# Nanobody replacements against an Exiguobacterium cyclase/dehydrase

A lone cysteine, the only one in this Exiguobacterium cyclase/dehydrase sequence, lies in the binding site, on a face of strands that mixes valines and threonines with charged side chains. Every structure and binding outcome here comes from computation, not experiment.

Target: MRRFDVESTYDTTVDSLWDLLQDASLLTKLTKFPKVRLVGDGASVEGNEVKLFVGVGPVELPWNSAITVVGNQAFCDQGKRLPFPFKRFTHVHRVESRDGKAVMIDEVTFDSYVPNILVEYFVLRPMFQERTRAFQKTLNS

Starting nanobody: QVQLQESGGGLVQAGGSLRLSCAASGSLDDNDIMTWYRQAPGKQREWVATMAVAISTYYASSVEGRFTLSRDNAKNTVYLQMNSLKPEDTAVYYCNLATVDGKYWGQGTQVTVSS

Co-folded model of the target and the binder:
């Protein structure tokens, strides 16, 4: 098991960041990679299962998450079906206000079939960096 | 199928302490999420605290600093230690277990805090 956190800051309101974060269909439209296809309801609300297909070269692999609200503006993904190389993936999304700006805090614990540090730095952190770029482009004034 | 049993409720004076227990009938997975809610008469159910064992613990602002979650892995039990209790903490407290396959509720335990 490996744990890491990512924080990112947005020149917008917490409510605007929260609304964008709760809709997985926006992820498919805003980010350049990985390619993501949503199946069904993409709302990150209590009890929903968010079903994605993630592009890996010429193929798509499932990424299905059970959603639990864990705070006022926080939800957790529990990975139900995961693409190689992941064995386990648990991710809390939190938003809060700091000095008039919105901050997203991503708290991640995962395990993989390959060395976890390689997956963190070559897969997960690049994916979070791309999400940060896309969300900042959308939300910053 | 998982069954949950809350215990540890009761009557206590303001400023007192109680420890609630939520015991699961089977082994808890580290990816499971255990949440305490409370419901006062005539009010909506209110989120209190969450243990996402693989990540962290989270608390409502109204209880932060006064309530503490802990886990006993050998007993498959999560505890809510409630200190500095106030009359507004009076409610039925429910535990919920969220797994990848479903969500399970306990029956609730009454907490009454007198002035």
């Amino acid at each position: 098991m490996r744990r890491f956190d990512v924080e990112s800051t947005y020149d917008t309101t917490v409510d605007s960041l929260w609304d964008l974060l709760q809709d997985a269909s926006l992820l498919t439209k805003l980010t350049k990679f990985p390619k993501v296809r949503l199946v069904g309801d993409g709302a990150s609300v209590e009890g929903n299962e968010v079903k994605l297909f993630v592009g890996v070269g010429p193929v798509e692999l499932p990424w299905n998450s059970a959603i639990t609200v864990v705070g006022n503006q926080a939800f957790c993904d529990q990975g139900k079906r995961l693409p190689f190389p992941f064995k386990r993936f648990t991710h809390v999304h939190r938003v809060e206000s700091r000095d008039g700006k919105a901050v997203m805090i991503d708290e991640v614990t995962f395990d993989s079939y390959v060395p976890n540090i390689l997956v963190e730095y070559f897969v997960l952190r690049p994916m979070f960096q791309e999400r940060t770029r896309a969300f900042q482009k959308t939300l910053n004034s | 199928q998982v069954q949950l049993q809350e215990s540890g409720g009761g009557l206590v004076q303001a400023g007192g302490s109680l420890r609630l227990s939520c015991a699961a009938s089977g082994s808890l997975d580290d990816n499971d999420i255990m949440t305490w809610y409370r419901q006062a008469p005539g009010k909506q159910r209110e989120w209190v605290a969450t243990m996402a064992v693989a990540i962290s613990t989270y608390y409502a602002s109204s209880v932060e600093g006064r309530f503490t979650l802990s886990r006993d892995n050998a007993k498959n039990t999560v505890y809510l230690q409630m200190n500095s209790l106030k009359p507004e903490d009076t409610a039925v407290y429910y535990c919920n277990l969220a797994t990848v396959d479903g969500k399970y509720w306990g029956q609730g335990t009454q907490v009454t805090v007198s002035s």

Numbering runs sequentially along each chain, without an antibody scheme. All replacements are in the nanobody. Each mutant is made from, and compared with, the best design so far, called the incumbent.

## V100I

What does a larger branched residue do at CDR3 position 100?

Result: V100I is expected to hurt binding. Val100 rests against target Gln78 and Lys80, whereas isoleucine keeps only Lys80. Binder Lys103 also loses its packing against target Glu46, so the extra carbon may shift the loop.

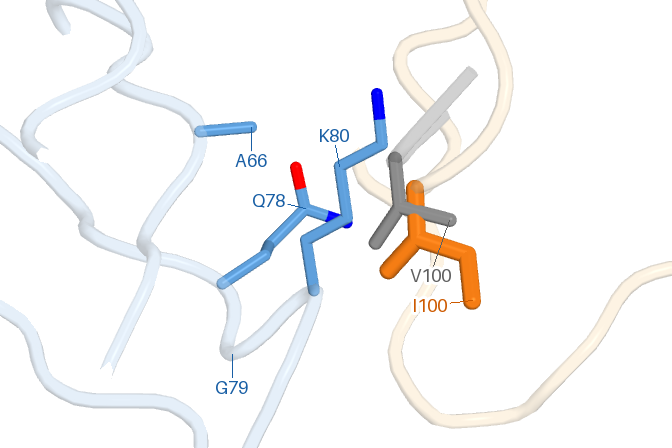
V100I near target Gln78 and Lys80, with the old side chain gray, the new one orange and target residues blue. In every panel, a dashed line is a polar contact in that particular model; the description keeps to bonds found in a majority of the models.

## A98H

How does histidine fare at CDR3 position 98?

Result: A98H is predicted to bind far worse. Ala98 sits against target Thr68 and hydrogen-bonds through its backbone to Gln78. The mutant cannot be placed reliably, perhaps because a ring is too bulky for so close an approach.

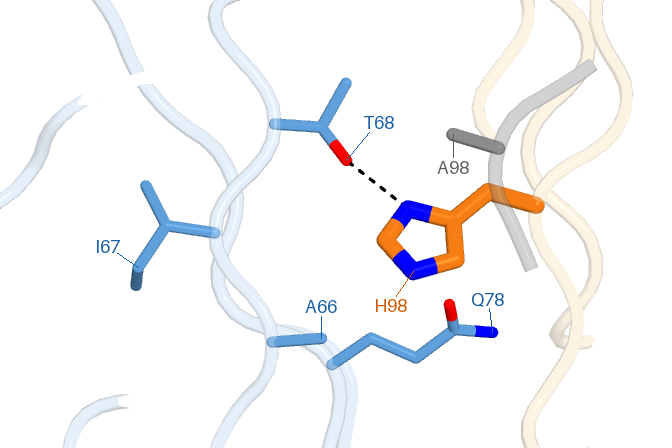
A98H with target Thr68 and Gln78.

## D29T+I55E

What if CDR1 gives up an acid and CDR2 gains one?

Result: D29T+I55E is computed to be highly unfavorable, and its binding geometry is uncertain. Threonine cannot reproduce Asp29's salt bridge to target Arg88. Glutamate puts a charge where Ile55 meets target Thr90, Val92, Glu107, Val108 and Thr109. Either could be responsible.

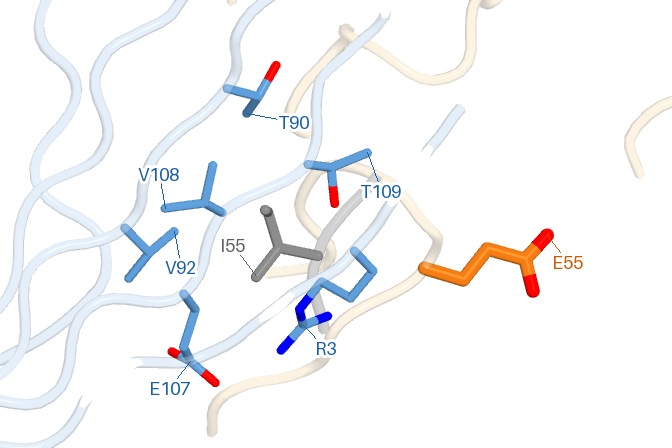
I55E, laid onto the earlier pose, with target Val92, Glu107 and Thr109.

## T50E+K103H

What follows from glutamate in CDR2 and histidine in CDR3?

Result: T50E+K103H is expected to reduce affinity sharply, with no dependable pose. Thr50 touches target Val70, a poor partner for a charge. Lys103 forms a salt bridge with target Glu46 and a hydrogen bond with Thr68, which shorter, mostly neutral histidine may not maintain. The two effects cannot be separated.

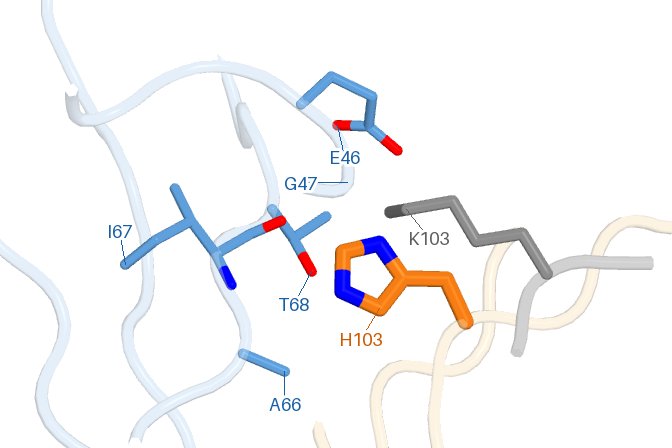
K103H with target Glu46 and Thr68.

## V53I

Does it matter whether CDR2 position 53 is valine or isoleucine?

Result: V53I is predicted to bind better and becomes the incumbent. Neither residue makes lasting contact with the target, so the contacts do not explain the gain.

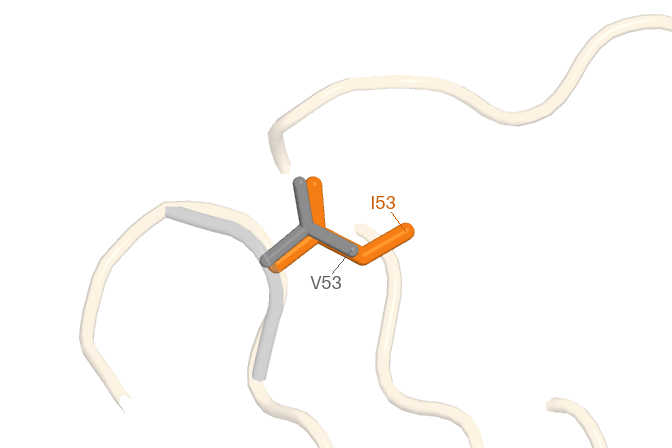
V53I, with no target residue close enough to draw.

## Y58F+K103N

What happens when CDR2 loses a hydroxyl and CDR3 a charge?

Result: Y58F+K103N is expected to hurt greatly, and no trustworthy pose emerges. Tyr58 lies against target Val70, Val92, Arg94 and Glu107, hydrogen-bonding to the last. Phenylalanine lacks the hydroxyl for that bond, while asparagine cannot form Lys103's salt bridge with target Glu46. Either loss may matter.

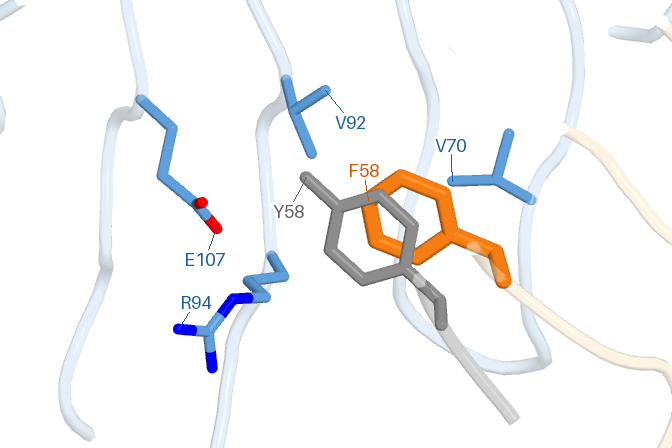
Y58F with target Val70, Val92, Arg94 and Glu107.

## T99R

How does arginine suit CDR3 position 99?

Result: T99R is computed to be unfavorable. Threonine and arginine both only graze target Gln78. The new charge finds no partner, but the contacts give no clear cause for the decline.

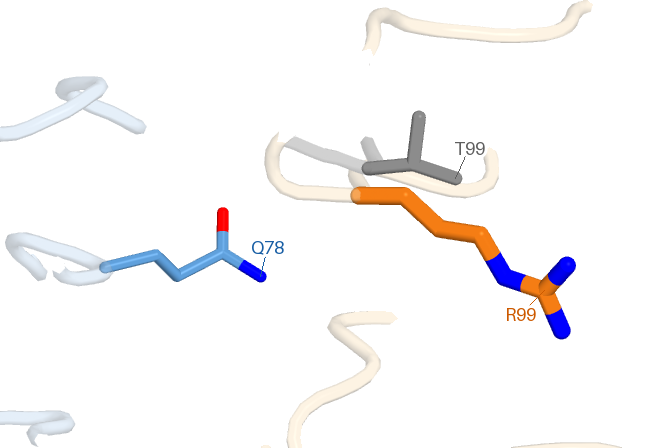
T99R beside target Gln78.

## Y58L

What does leucine do at CDR2 position 58?

Result: Y58L is expected to reduce affinity. Tyrosine's broad contact shrinks to a light touch on target Val70, Ala74 and Arg94, and its hydrogen bond to Glu107 disappears. Binder Ser56 gains a bond to Glu107, apparently too little compensation.

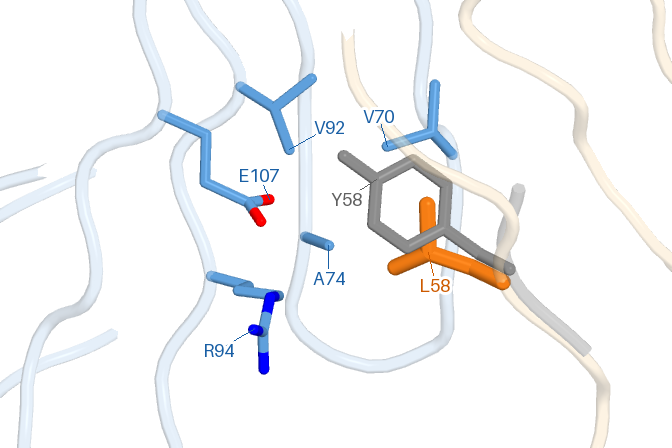
Y58L with target Val70, Ala74, Val92, Arg94 and Glu107.

## D32Q

What comes of a longer, neutral residue at CDR1 position 32?

Result: D32Q is predicted to bind worse. Both side chains merely brush target Gln78, but neighboring binder Asn31 loses its hydrogen bond to target Thr90. Asp32 may help shape the loop.

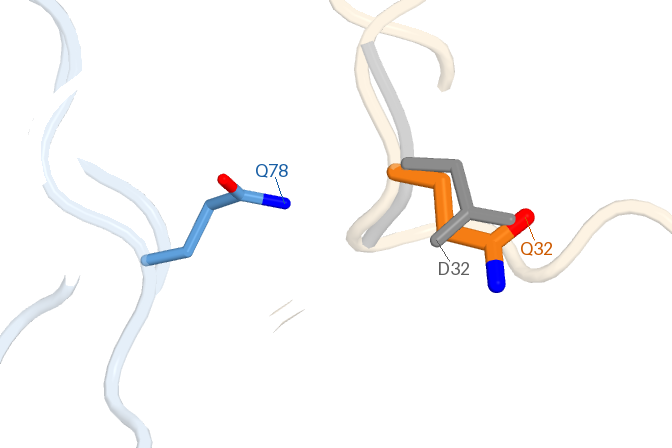
D32Q beside target Gln78.

## A52F

How does an aromatic ring fare at CDR2 position 52?

Result: A52F is computed to be strongly unfavorable. Alanine scarcely reaches target Val92, while phenylalanine contacts Val70, Cys76 and Val92. However, binder Ala54 loses its packing and backbone hydrogen bond with target Thr109, and binder Ile55 leaves Val92. The ring seems to wedge the loop away.

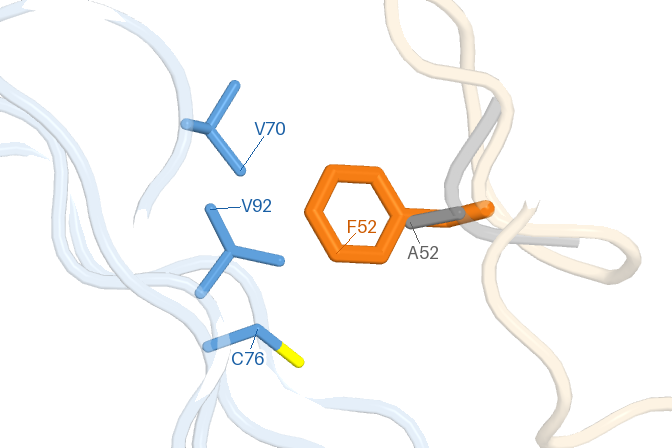
A52F with target Val70, Cys76 and Val92.

## A52V

And valine at the same position?

Result: A52V is expected to enhance affinity and joins V53I in the incumbent. Valine settles against target Cys76 and Val92 without costing contacts elsewhere. It probably fills a nonpolar gap too large for alanine and too small for phenylalanine.

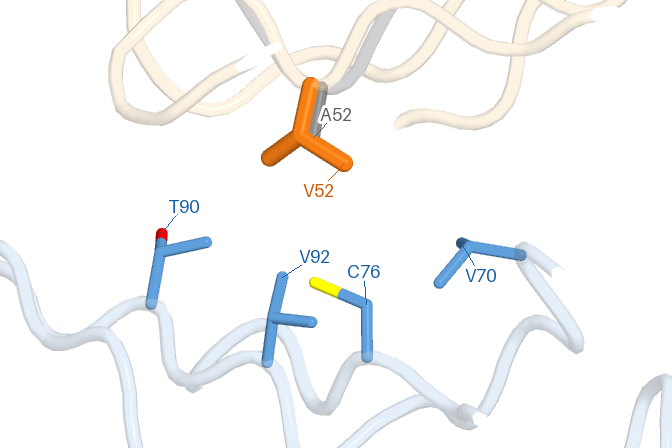
A52V with target Cys76 and Val92.

## N31F+T99D

What do phenylalanine in CDR1 and aspartate in CDR3 do together?

Result: N31F+T99D is expected to hurt. Asn31 touches target Arg88 and hydrogen-bonds to Thr90 and, through its backbone, Gln78. Phe31 holds no persistent contact, and Asp99 only skims Gln78.

The Asp29 salt bridge and Ala98 backbone bond also vanish. New links, including a salt bridge from binder Asp101 to target Lys80, apparently fall short. Neither replacement can be singled out.

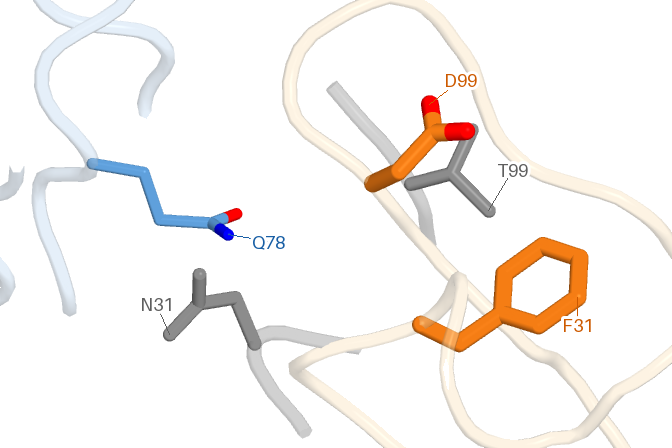
N31F+T99D near target Gln78, with the old binder laid onto the new pose.

## D29E+A54G

What if the CDR1 acid lengthens and CDR2 loses a methyl group?

Result: D29E+A54G is predicted to bind much worse. Glu29 misses target Arg88 despite keeping the charge, and Gly54 gives up alanine's contact with target Thr109. Binder Val52 also leaves target Cys76 and Val92. Altered reach, a looser loop or both could be the cause.

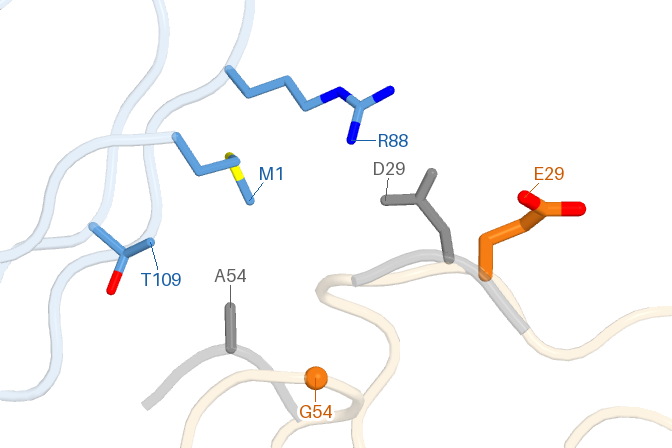
D29E+A54G with target Met1, Arg88 and Thr109.

## N31W+K103R

How do tryptophan in CDR1 and arginine in CDR3 combine?

Result: N31W+K103R is expected to help, and both replacements enter the incumbent. Trp31 keeps the backbone bond to target Gln78 and trades the Thr90 hydrogen bond for packing across Met1, Arg88, Phe89, Thr90, Thr109, Phe110 and Asp111. Arg103 preserves lysine's salt bridge to target Glu46 and hydrogen bonds to Thr68 and the Ile67 backbone.

Binder Val100 loses its contacts, and Ile55 its backbone bond to target Arg3. The broad indole, which engages where Phe31 does not, may outweigh these losses, though neither replacement is tested alone.

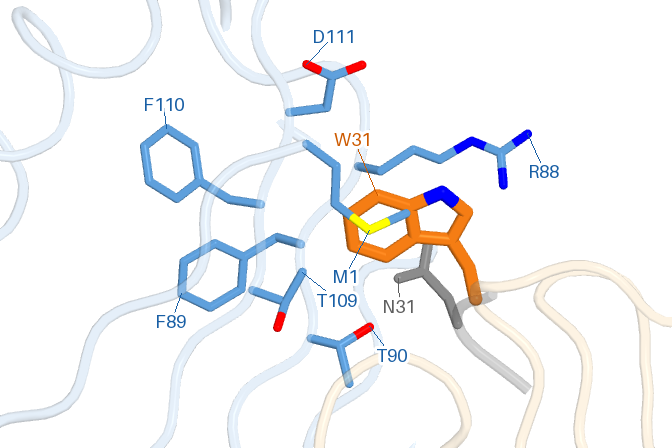
N31W with target Met1, Arg88, Phe89, Thr90, Thr109, Phe110 and Asp111.

## Y58I

What does isoleucine do at CDR2 position 58?

Result: Y58I is expected to reduce affinity greatly. It retains target Val70 and Arg94 but loses Val92 and the Glu107 hydrogen bond. Binder Val52 loses its packing and Ala54 its backbone bond, despite new contacts elsewhere. As with leucine, an aliphatic chain seems unable to match tyrosine's reach and polar tip.

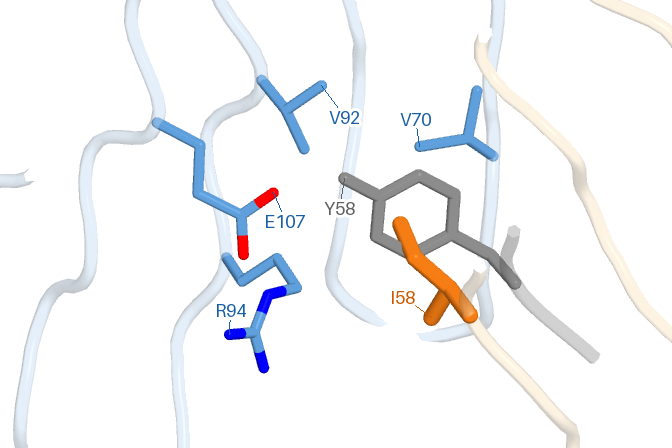
Y58I with target Val70, Val92, Arg94 and Glu107.

## I55V

How does one carbon fewer play out at CDR2 position 55?

Result: I55V is computed to be very unfavorable. Isoleucine spans target Thr90, His91, Val92, Glu107 and Val108, whereas valine meets only Thr109. Binder Val52 also loses target Cys76 and Val92, suggesting that the longer side chain helps seat the whole loop.

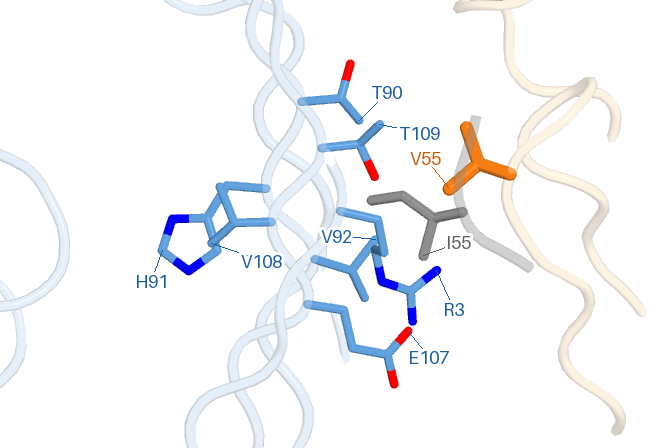
I55V with target Thr90, His91, Val92, Glu107, Val108 and Thr109.

## The final design

The best design carries N31W+A52V+V53I+K103R. It has a confidently modelled interface and is predicted to bind far better than the starting nanobody.

Final nanobody: QVQLQESGGGLVQAGGSLRLSCAASGSLDDWDIMTWYRQAPGKQREWVATMVIAISTYYASSVEGRFTLSRDNAKNTVYLQMNSLKPEDTAVYYCNLATVDGRYWGQGTQVTVSS

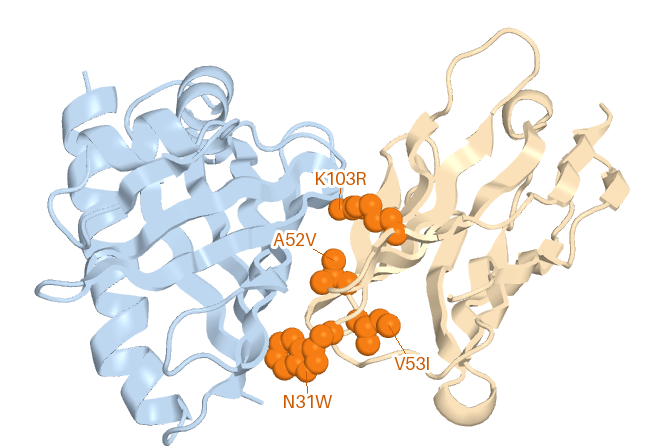
The final complex, with the target pale blue, the binder pale orange and the replaced side chains as orange spheres.

## What does this target want from a binder?

The predictions favor a closely fitted CDR2: valine at 52 against target Cys76 and Val92, alanine at 54 beside Thr109, and isoleucine at 55 across the neighboring strands. Tyrosine at 58 supplies both a ring and a hydrogen bond to target Glu107. Isoleucine at 53 is preferred for reasons the contacts do not show.

Around this core, they favor tryptophan at 31, a small residue at 98, and complementary charges: aspartate at 29 for target Arg88 and a long basic side chain at 103 for Glu46. The evidence for 29, 31, 54 and 103 comes only from paired replacements. Binder Ile33, Trp47 and Thr50 add packing, though none is varied alone.

The predictions argue against rings at 52 or 98, shortening Ile55, aliphatic substitutes for Tyr58, and the larger side chains tried at 32, 99 and 100. A new contact appears worthwhile only when the rest of the loop stays seated.